# A minibinder for a DUF3144 domain, one mutant at a time

The surface this binder covers has two main parts: the target's N-terminal tail with the start of the helix that follows, and a helical stretch near its C terminus. The target is a DUF3144 domain-containing protein from Pseudomonadota, and the minibinder has 94 residues. All structures and binding outcomes here come from computation, and none has been measured.

Target sequence: MNKDLNFSSNDAIQIQRFAEQSLEEISKRAKEDGMDLLGLHSAICVGAVGWLTNHVGSDRTSEMLTQLAAVIKDSNLEDEVNS

Starting binder: SKPTKKEKRELEKEFKKLLKAVDKIIKEAKKRNGEKNLKFTKKEKREMVRRAEKVLRLARKVRVKKKIVIAHAVLALADGDELLAYMALAYAGQ

The predicted pose of the binder on its target:
């Protein structure tokens, strides 16, 4: 990439906001058309993963997704472990 | 057990310190390296890790999901994994 990504960068925030707004618009239209939103978001997620795989490679994409999954689990705080 | 008022205040204090430190470190790195390929000194990496680990411990105890994720994003940045840092930060915004 020619432009660096960083934590306080306006570019990163701007990209995040653009993606959030775009997804919200897509979801709204899909809901109006009667589309299952879980299915929609699952398909979008896989599509984005496919794009990353093609541009940064399978190994890097897989490693990054593994680490992201660990972050998600840590931030969930706790699962119920008893019944 | 429920987090105490003192623990909540400590988390807020340390989180603000983390963000301020990271912002300063990134600005300094840009001055040295330009806008491309941010590289951090050993001292800068240690400070990011130290502050992020402290925030992570406090955020787990106080149970603040967003700050847990942001702390992980800073750890990824210190490790040189800008892509993971960016993705974790985006996830924190959810």
């Amino acid at each position: 990439m020619n432009k660096d990504l960083n934590f306080s960068s306006n570019d990163a925030i701007q990209i995040q906001r653009f993606a959030e707004q775009s997804l919200e618009e897509i979801s709204k239209r899909a809901k109006e058309d009667g589309m299952d939103l879980l299915g929609l978001h699952s398909a979008i997620c896989v599509g984005a993963v496919g794009w990353l795989t093609n541009h940064v490679g399978s190994d890097r994409t897989s490693e990054m997704l593994t680490q992201l999954a660990a972050v998600i689990k840590d931030s969930n705080l706790e699962d119920e472990v008893n019944s | 057990s429920k987090p105490t008022k003192k623990e909540k205040r400590e988390l807020e204090k340390e989180f603000k310190k983390l963000l301020k430190a990271v912002d300063k470190i990134i600005k300094e790195a840009k001055k040295r390296n330009g806008e491309k390929n941010l590289k951090f000194t050993k001292k800068e990496k240690r400070e990011m890790v130290r502050r992020a680990e402290k925030v992570l411990r406090l955020a787990r105890k106080v149970r603040v999901k967003k700050k847990i994720v942001i702390a992980h994003a800073v750890l990824a940045l210190a490790d040189g994994d800008e892509l993971l840092a960016y993705m974790a930060l985006a996830y924190a915004g959810q």

Each mutant is made from the reference, the best design so far, and compared with it. Mutations are always in the binder, and target residues are marked as such.

1. Problem: Does predicted binding get worse or better with E35D and A73K? Solution: Much worse, most likely. Loop residue E35 only grazes target D4, while A73 in helix 3 sits against target F7. The mutant cannot be placed reliably. A long, charged lysine plausibly suits that aromatic ring poorly, though the two mutations are not separated.

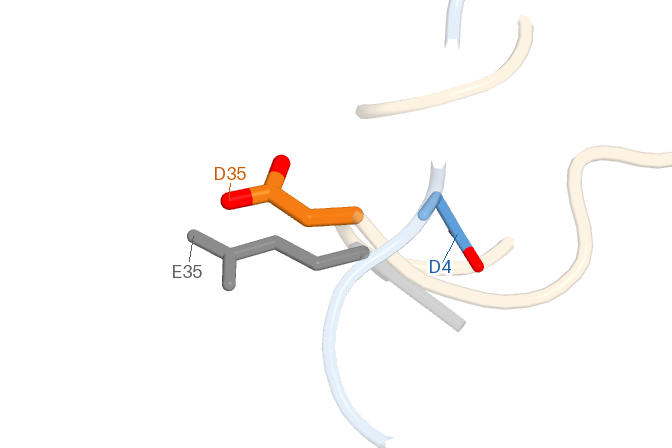
E35D near target D4, laid onto the reference pose, with the old side chain gray, the new one orange and target residues blue. Dashes in these pictures mark polar contacts in a single prediction; the discussion ignores those that don't recur across predictions.

2. Problem: Would I68S and A90L help or hurt the modelled interaction? Solution: Hurt. I68 in helix 3 lies against target D74, S75 and L77, and A90 in helix 4 brushes target Q16. The mutant's position is uncertain. Serine may cover too little surface, or leucine may crowd its neighbours.

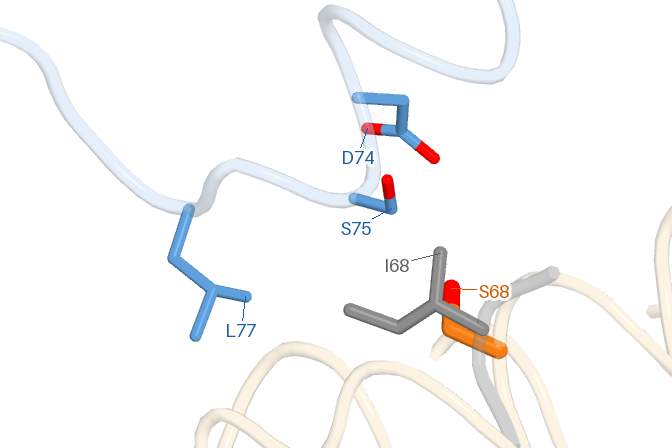
I68S laid onto the reference pose, with target D74, S75 and L77.

3. Problem: How do L38F, R60F and E82D look for predicted binding? Solution: Very poor. Loop residue L38 skims the target's tail, R60 in helix 2 forms a salt bridge with target D74, and E82 sits near the like-charged target D4. No dependable pose emerges. Phenylalanine cannot make the salt bridge, which may contribute, and aspartate keeps the negative charge at 82.

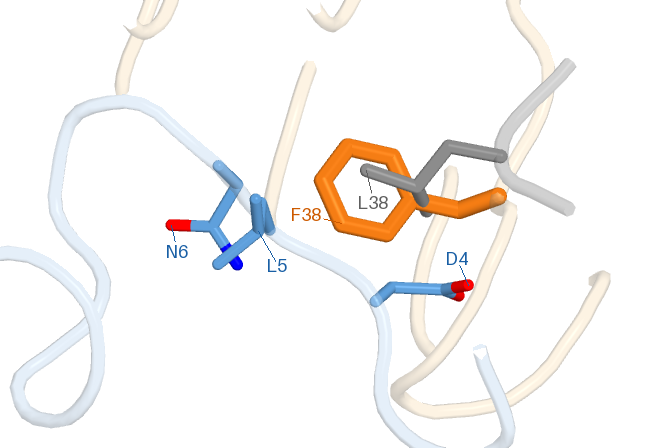
L38F laid onto the reference pose, with target D4, L5 and N6.

4. Problem: Is V69I a predicted improvement over the reference? Solution: No, it's on par. Valine in helix 3 touches target V71, and the slightly longer isoleucine also reaches target S75. The extra contact brings no clear benefit, so valine stays.

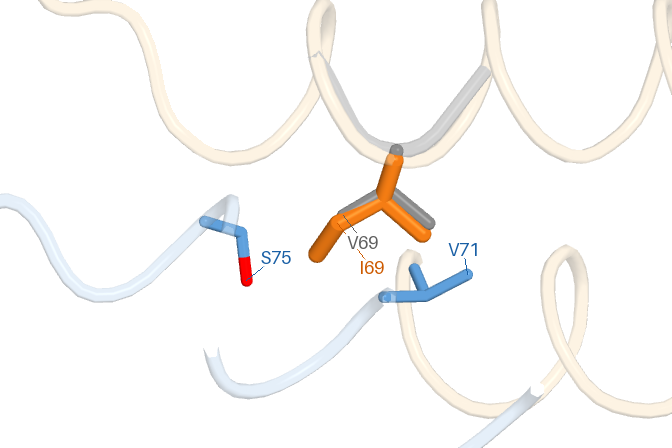
V69I with target V71 and S75.

5. Problem: Does L19K weaken or strengthen the computed association? Solution: It does neither. L19 in helix 1 has no lasting contact with the target, and lysine only just reaches target K3. The position seems too peripheral in this pose to matter.

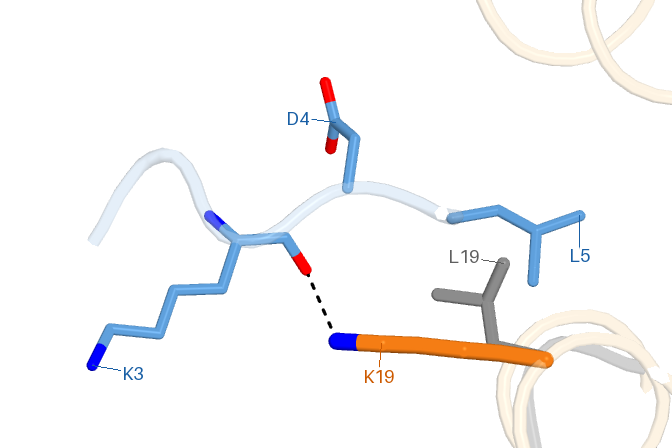
L19K with target K3, D4 and L5.

6. Problem: Is the effect of I26Y and M87Q on predicted affinity positive, negative or null? Solution: Negative. I26 in helix 1 rests on target N6 and F7, and M87 in helix 4 on target M64 and L68. The mutant has no trustworthy placement. Tyrosine may be too bulky for the first site, or glutamine too polar for the second.

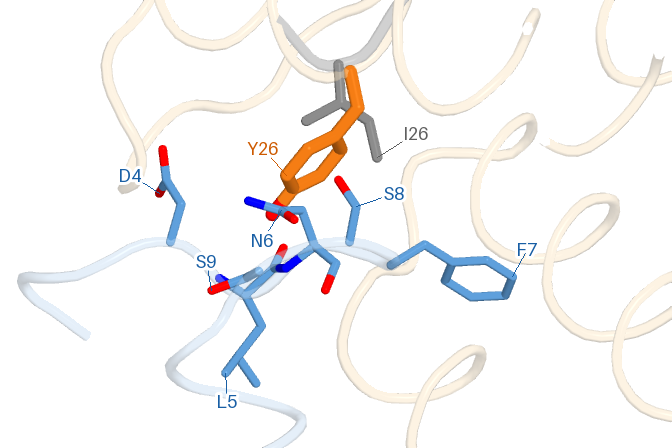
I26Y laid onto the reference pose, with target residues D4 through S9.

7. Problem: Does modelled binding get worse or better with E35Q, L84I and L89G? Solution: Worse, most likely. E35 is marginal, but in helix 4, L84 covers target M64, Q67 and L68, and L89 meets target F7. The new arrangement is unresolved. Glycine removes a hydrophobic side chain and tends to loosen helices, while isoleucine branches closer to the backbone; either could matter.

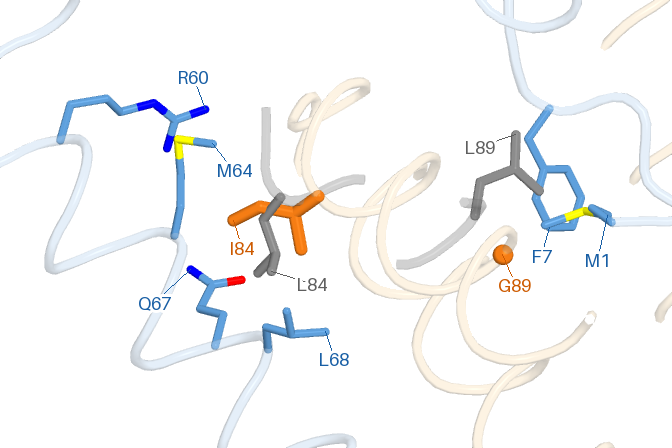
L84I and L89G with target residues including F7, M64, Q67 and L68.

8. Problem: Would D23N, R63G and H72K help or hurt predicted binding? Solution: Hurt, badly. D23 hardly reaches target S8, loop residue R63 leans on target L77, and H72 in helix 3 touches target V71 while hydrogen bonding to target D74. The mutant finds no convincing pose. Lysine could pair with an aspartate, but may not reproduce the ring's fit, and glycine gives up the side chain at 63.

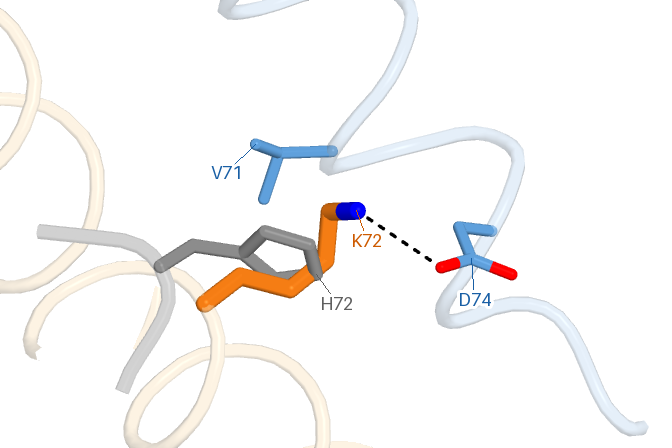
H72K with target V71 and D74.

9. Problem: How do K36F and R63S look for computed binding? Solution: Poor; it deteriorates. Loop residue K36 has only glancing contact with target N2 and D4, while R63 lies along target L77. Placement is again uncertain. Shortening 63 may cost useful packing, although an exposed phenylalanine at 36 could also be responsible.

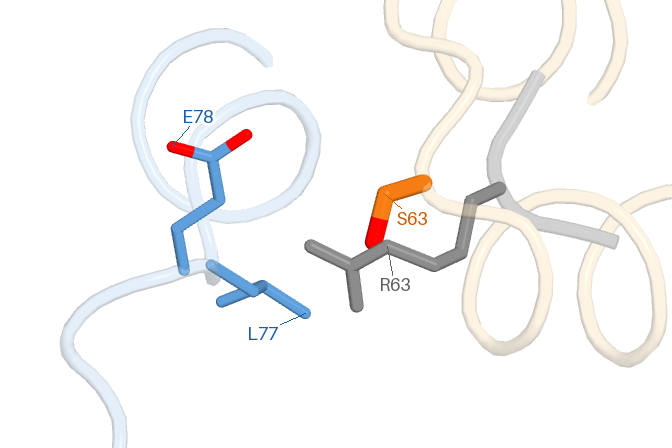
R63S with target L77 and E78.

10. Problem: Do A73L, A85M and G93E make a predicted improvement? Solution: No, a big step backward. Both alanines contact target F7, and G93, at the end of helix 4, grazes target Q16 and E20. With no reliable pose, the reasons are guesses: larger side chains may leave the ring no room, and glutamate may repel target E20.

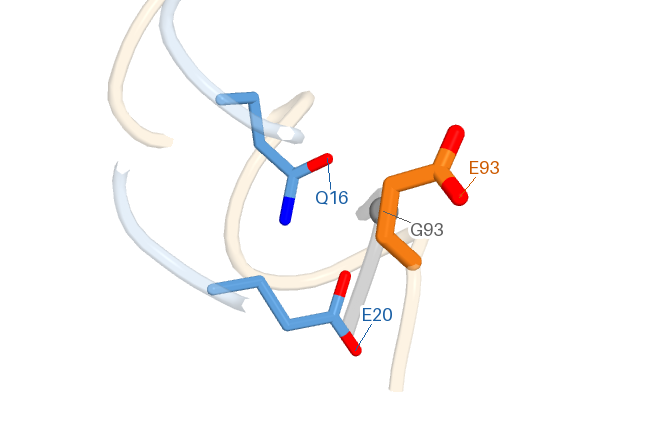
G93E with target Q16 and E20.

11. Problem: Does A88I weaken or strengthen the modelled association? Solution: It strengthens it greatly. A88 in helix 4 scarcely reaches target L68, whereas isoleucine settles against target V71, probably filling a hydrophobic gap. The pose shifts: L19 meets target D4, L89 meets target L5 and Y91 meets target L68, while L84 leaves target L68 and Y86 leaves target I15. This mutant becomes the reference.

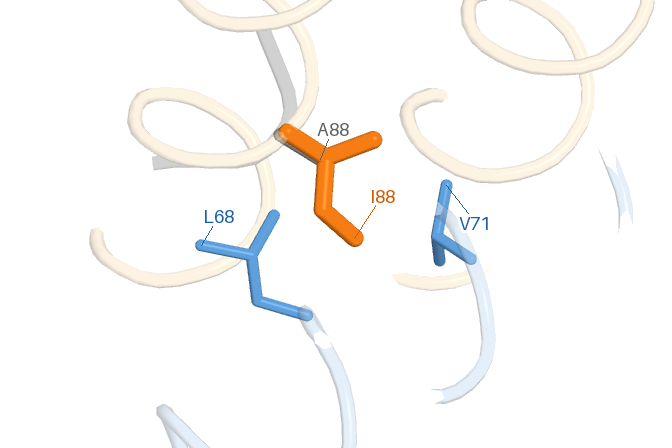
A88I with target L68 and V71.

12. Problem: Is the effect of R60Y, Y86H and G93E on predicted affinity positive, negative or null? Solution: Strongly negative. Tyrosine at 60 trades the salt bridge to target D74 for a hydrogen bond and packing. At 86 in helix 4, histidine keeps tyrosine's contacts with target S8 and A12 and adds hydrogen bonds to target S8 and Q16. E93 brushes target N2. The pose moves, parting V22 from target F7 and R63 from target L77. The new bonds apparently cannot offset the losses.

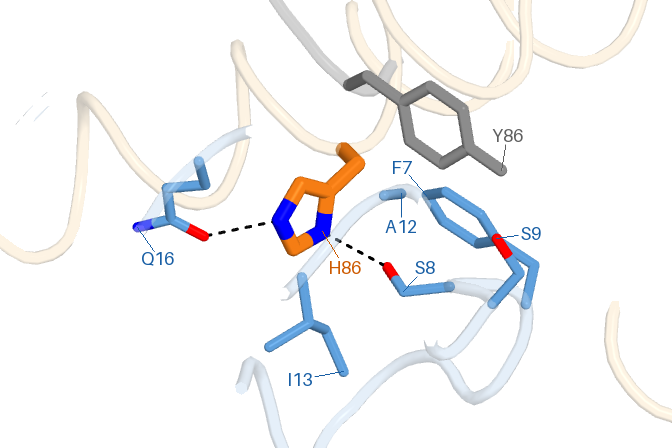
Y86H with target residues including S8, A12, I13 and Q16.

13. Problem: Does predicted binding get worse or better with D81Y, E82D and M87I? Solution: Far worse, most likely. Loop residue D81 forms a salt bridge with target R60, E82 has no regular partner, and M87 lies against target M64 and L68. The mutant cannot be positioned with confidence. Losing the charge pair or methionine's flexible reach could explain this.

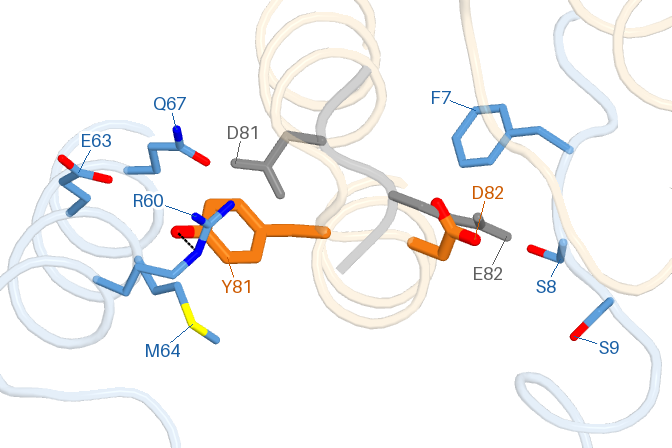
D81Y and E82D with target residues including R60, E63, M64 and Q67.

14. Problem: Would I26V help or hurt the computed interaction? Solution: Neither, really. Both side chains touch target F7, so isoleucine's extra carbon seems dispensable. The reference is unchanged.

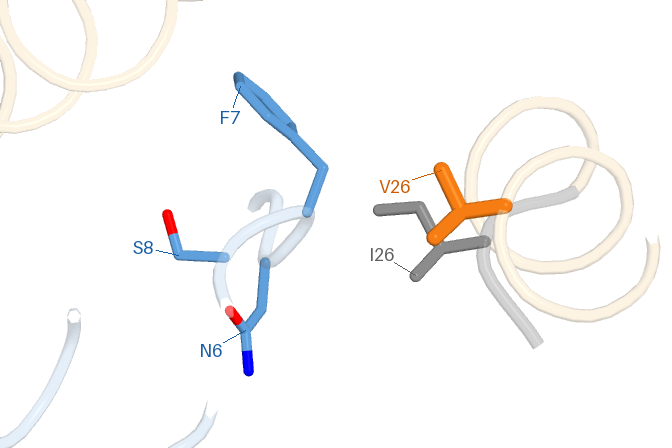
I26V with target N6, F7 and S8.

15. Problem: How do K65R, V69I and Y86N look for predicted binding? Solution: Promising: it improves. Arginine in helix 3 keeps lysine's contact with target S75, which I69 now also reaches. N86 swaps tyrosine's packing against target S8 and A12 for a hydrogen bond to that serine, and I70 gains target L5. V69I alone was neutral earlier, but no single mutation can be credited. All three are carried forward.

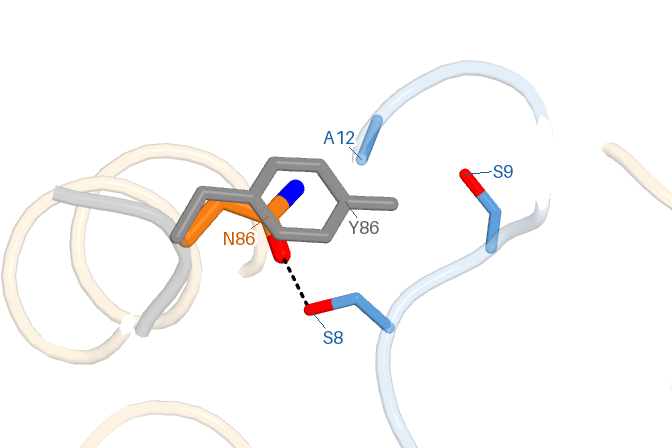
Y86N with target S8, S9 and A12.

16. Problem: Are L19K and I26T a predicted improvement over the reference? Solution: Yes, an improvement. L19 only skims target L5 and F7, but lysine lies against target D4 and L5, where its charge may suit the aspartate. T26 draws back from target F7. Nearby, F15 gains target D4, V22 gains target L5, V74 moves from target F7 to L5, and L89 loses target L5. L19K alone was neutral on the starting design, so its partner or the changed pose may matter. Both mutations join the reference.

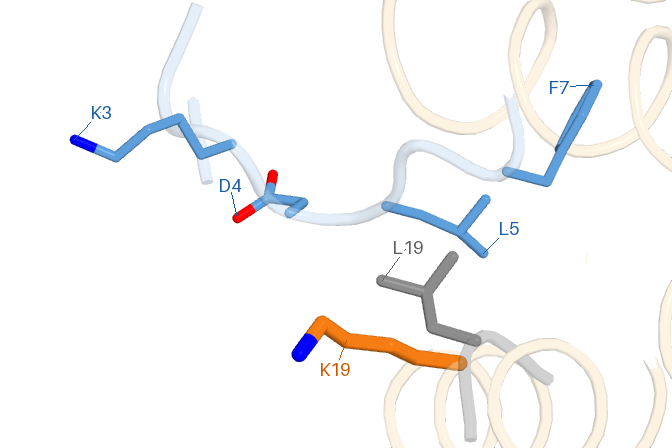
L19K with target K3, D4, L5 and F7.

17. Problem: Do R63W and R65Y weaken or strengthen the modelled association? Solution: They weaken it sharply. R63 rests on target L77, and R65 lightly touches target S75. No clear pose results. The rings may fit less easily than flexible arginines, and they remove positive charge near the target's acidic C terminus.

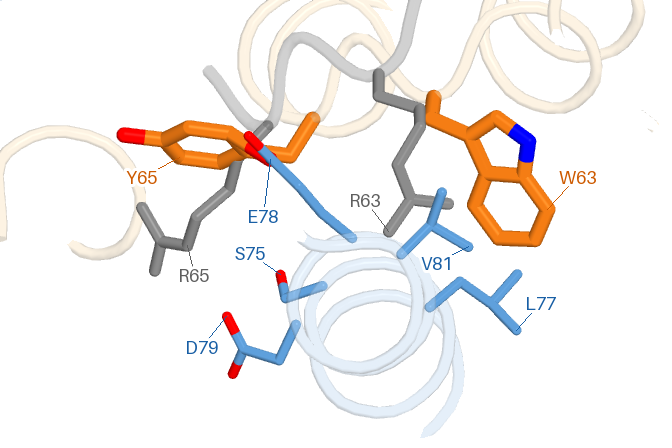
R63W and R65Y with target S75, L77, E78, D79 and V81.

18. Problem: Is the effect of L77S on predicted affinity positive, negative or null? Solution: Negative. Serine at this helix 3 position still touches target F7, and T26 regains that ring. However, A85 loses target F7, V74 loses target L5 and L89 loses target N6. Leucine's hydrophobic bulk probably helps hold the tail in place.

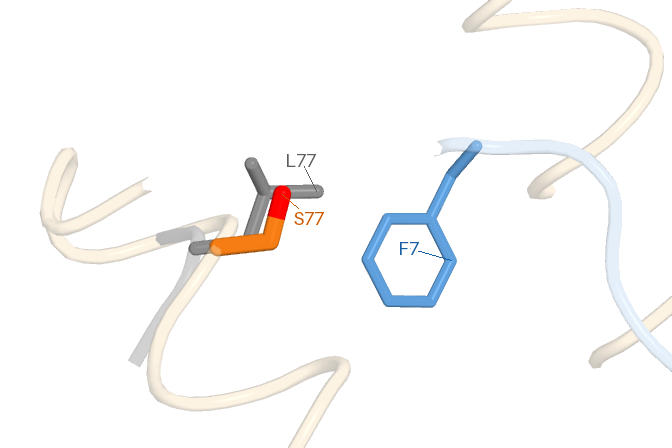
Binder L77S with target F7.

19. Problem: Does computed binding get worse or better with K19T, D81S and G93V? Solution: Worse, most likely. Threonine barely reaches target D4 and L5, against which lysine lay. Serine at 81 reduces the salt bridge with target R60 to a hydrogen bond, and V93 grazes target Q16 and E20. T26 gains target F7, while L89 loses target N6. Both lost charges are plausible causes.

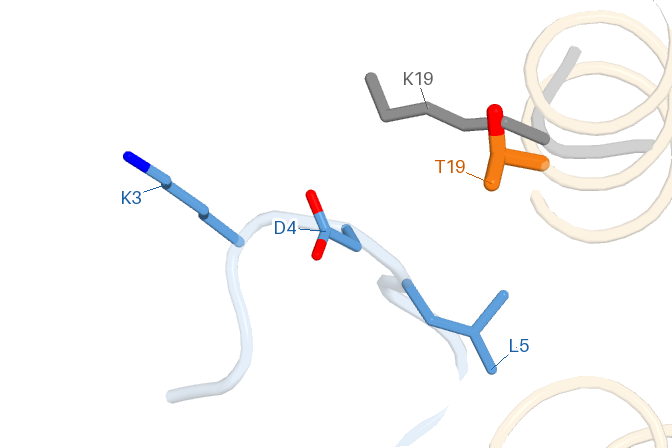
K19T with target K3, D4 and L5.

The best design is mutant 16, which carries L19K, I26T, K65R, V69I, Y86N and A88I. It is predicted to bind far better than the starting binder, with a confidently modelled interface.

Final binder: SKPTKKEKRELEKEFKKLKKAVDKITKEAKKRNGEKNLKFTKKEKREMVRRAEKVLRLARKVRVRKKIIIAHAVLALADGDELLANMILAYAGQ

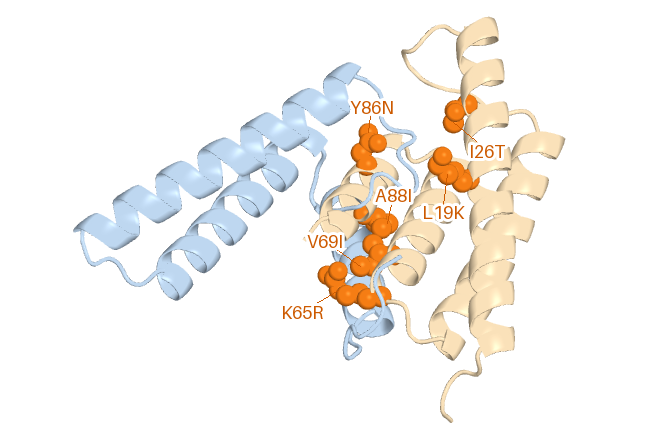
The final complex, with the target pale blue, the binder pale orange and side chains that differ from the start as orange spheres.

So what does this target want? The predictions favor hydrophobic cover on its late helix. The clearest case is isoleucine at binder 88 against target V71, with L83, L84, M87 and Y91 covering target M64, L68 and I72, and I68 beside target D74 and S75. They also favor a snug nonpolar pocket for target L5 and F7, built from binder V22, I70, A73, V74, L77, A85 and L89.

At the edges, the favored design pairs binder R60 and H72 with target D74, and binder D81 with target R60. It keeps a long arginine at 63 against target L77, lysine at 19 beside target D4, and asparagine at 86 bonded to target S8.

The predictions argue against serine at binder 77. Because the other unfavorable mutations came in groups, the remaining cautions are softer: avoid enlarging the alanines at 73 and 85, removing either salt bridge, replacing R63, or stripping hydrophobic side chains from 68, 87 and 89.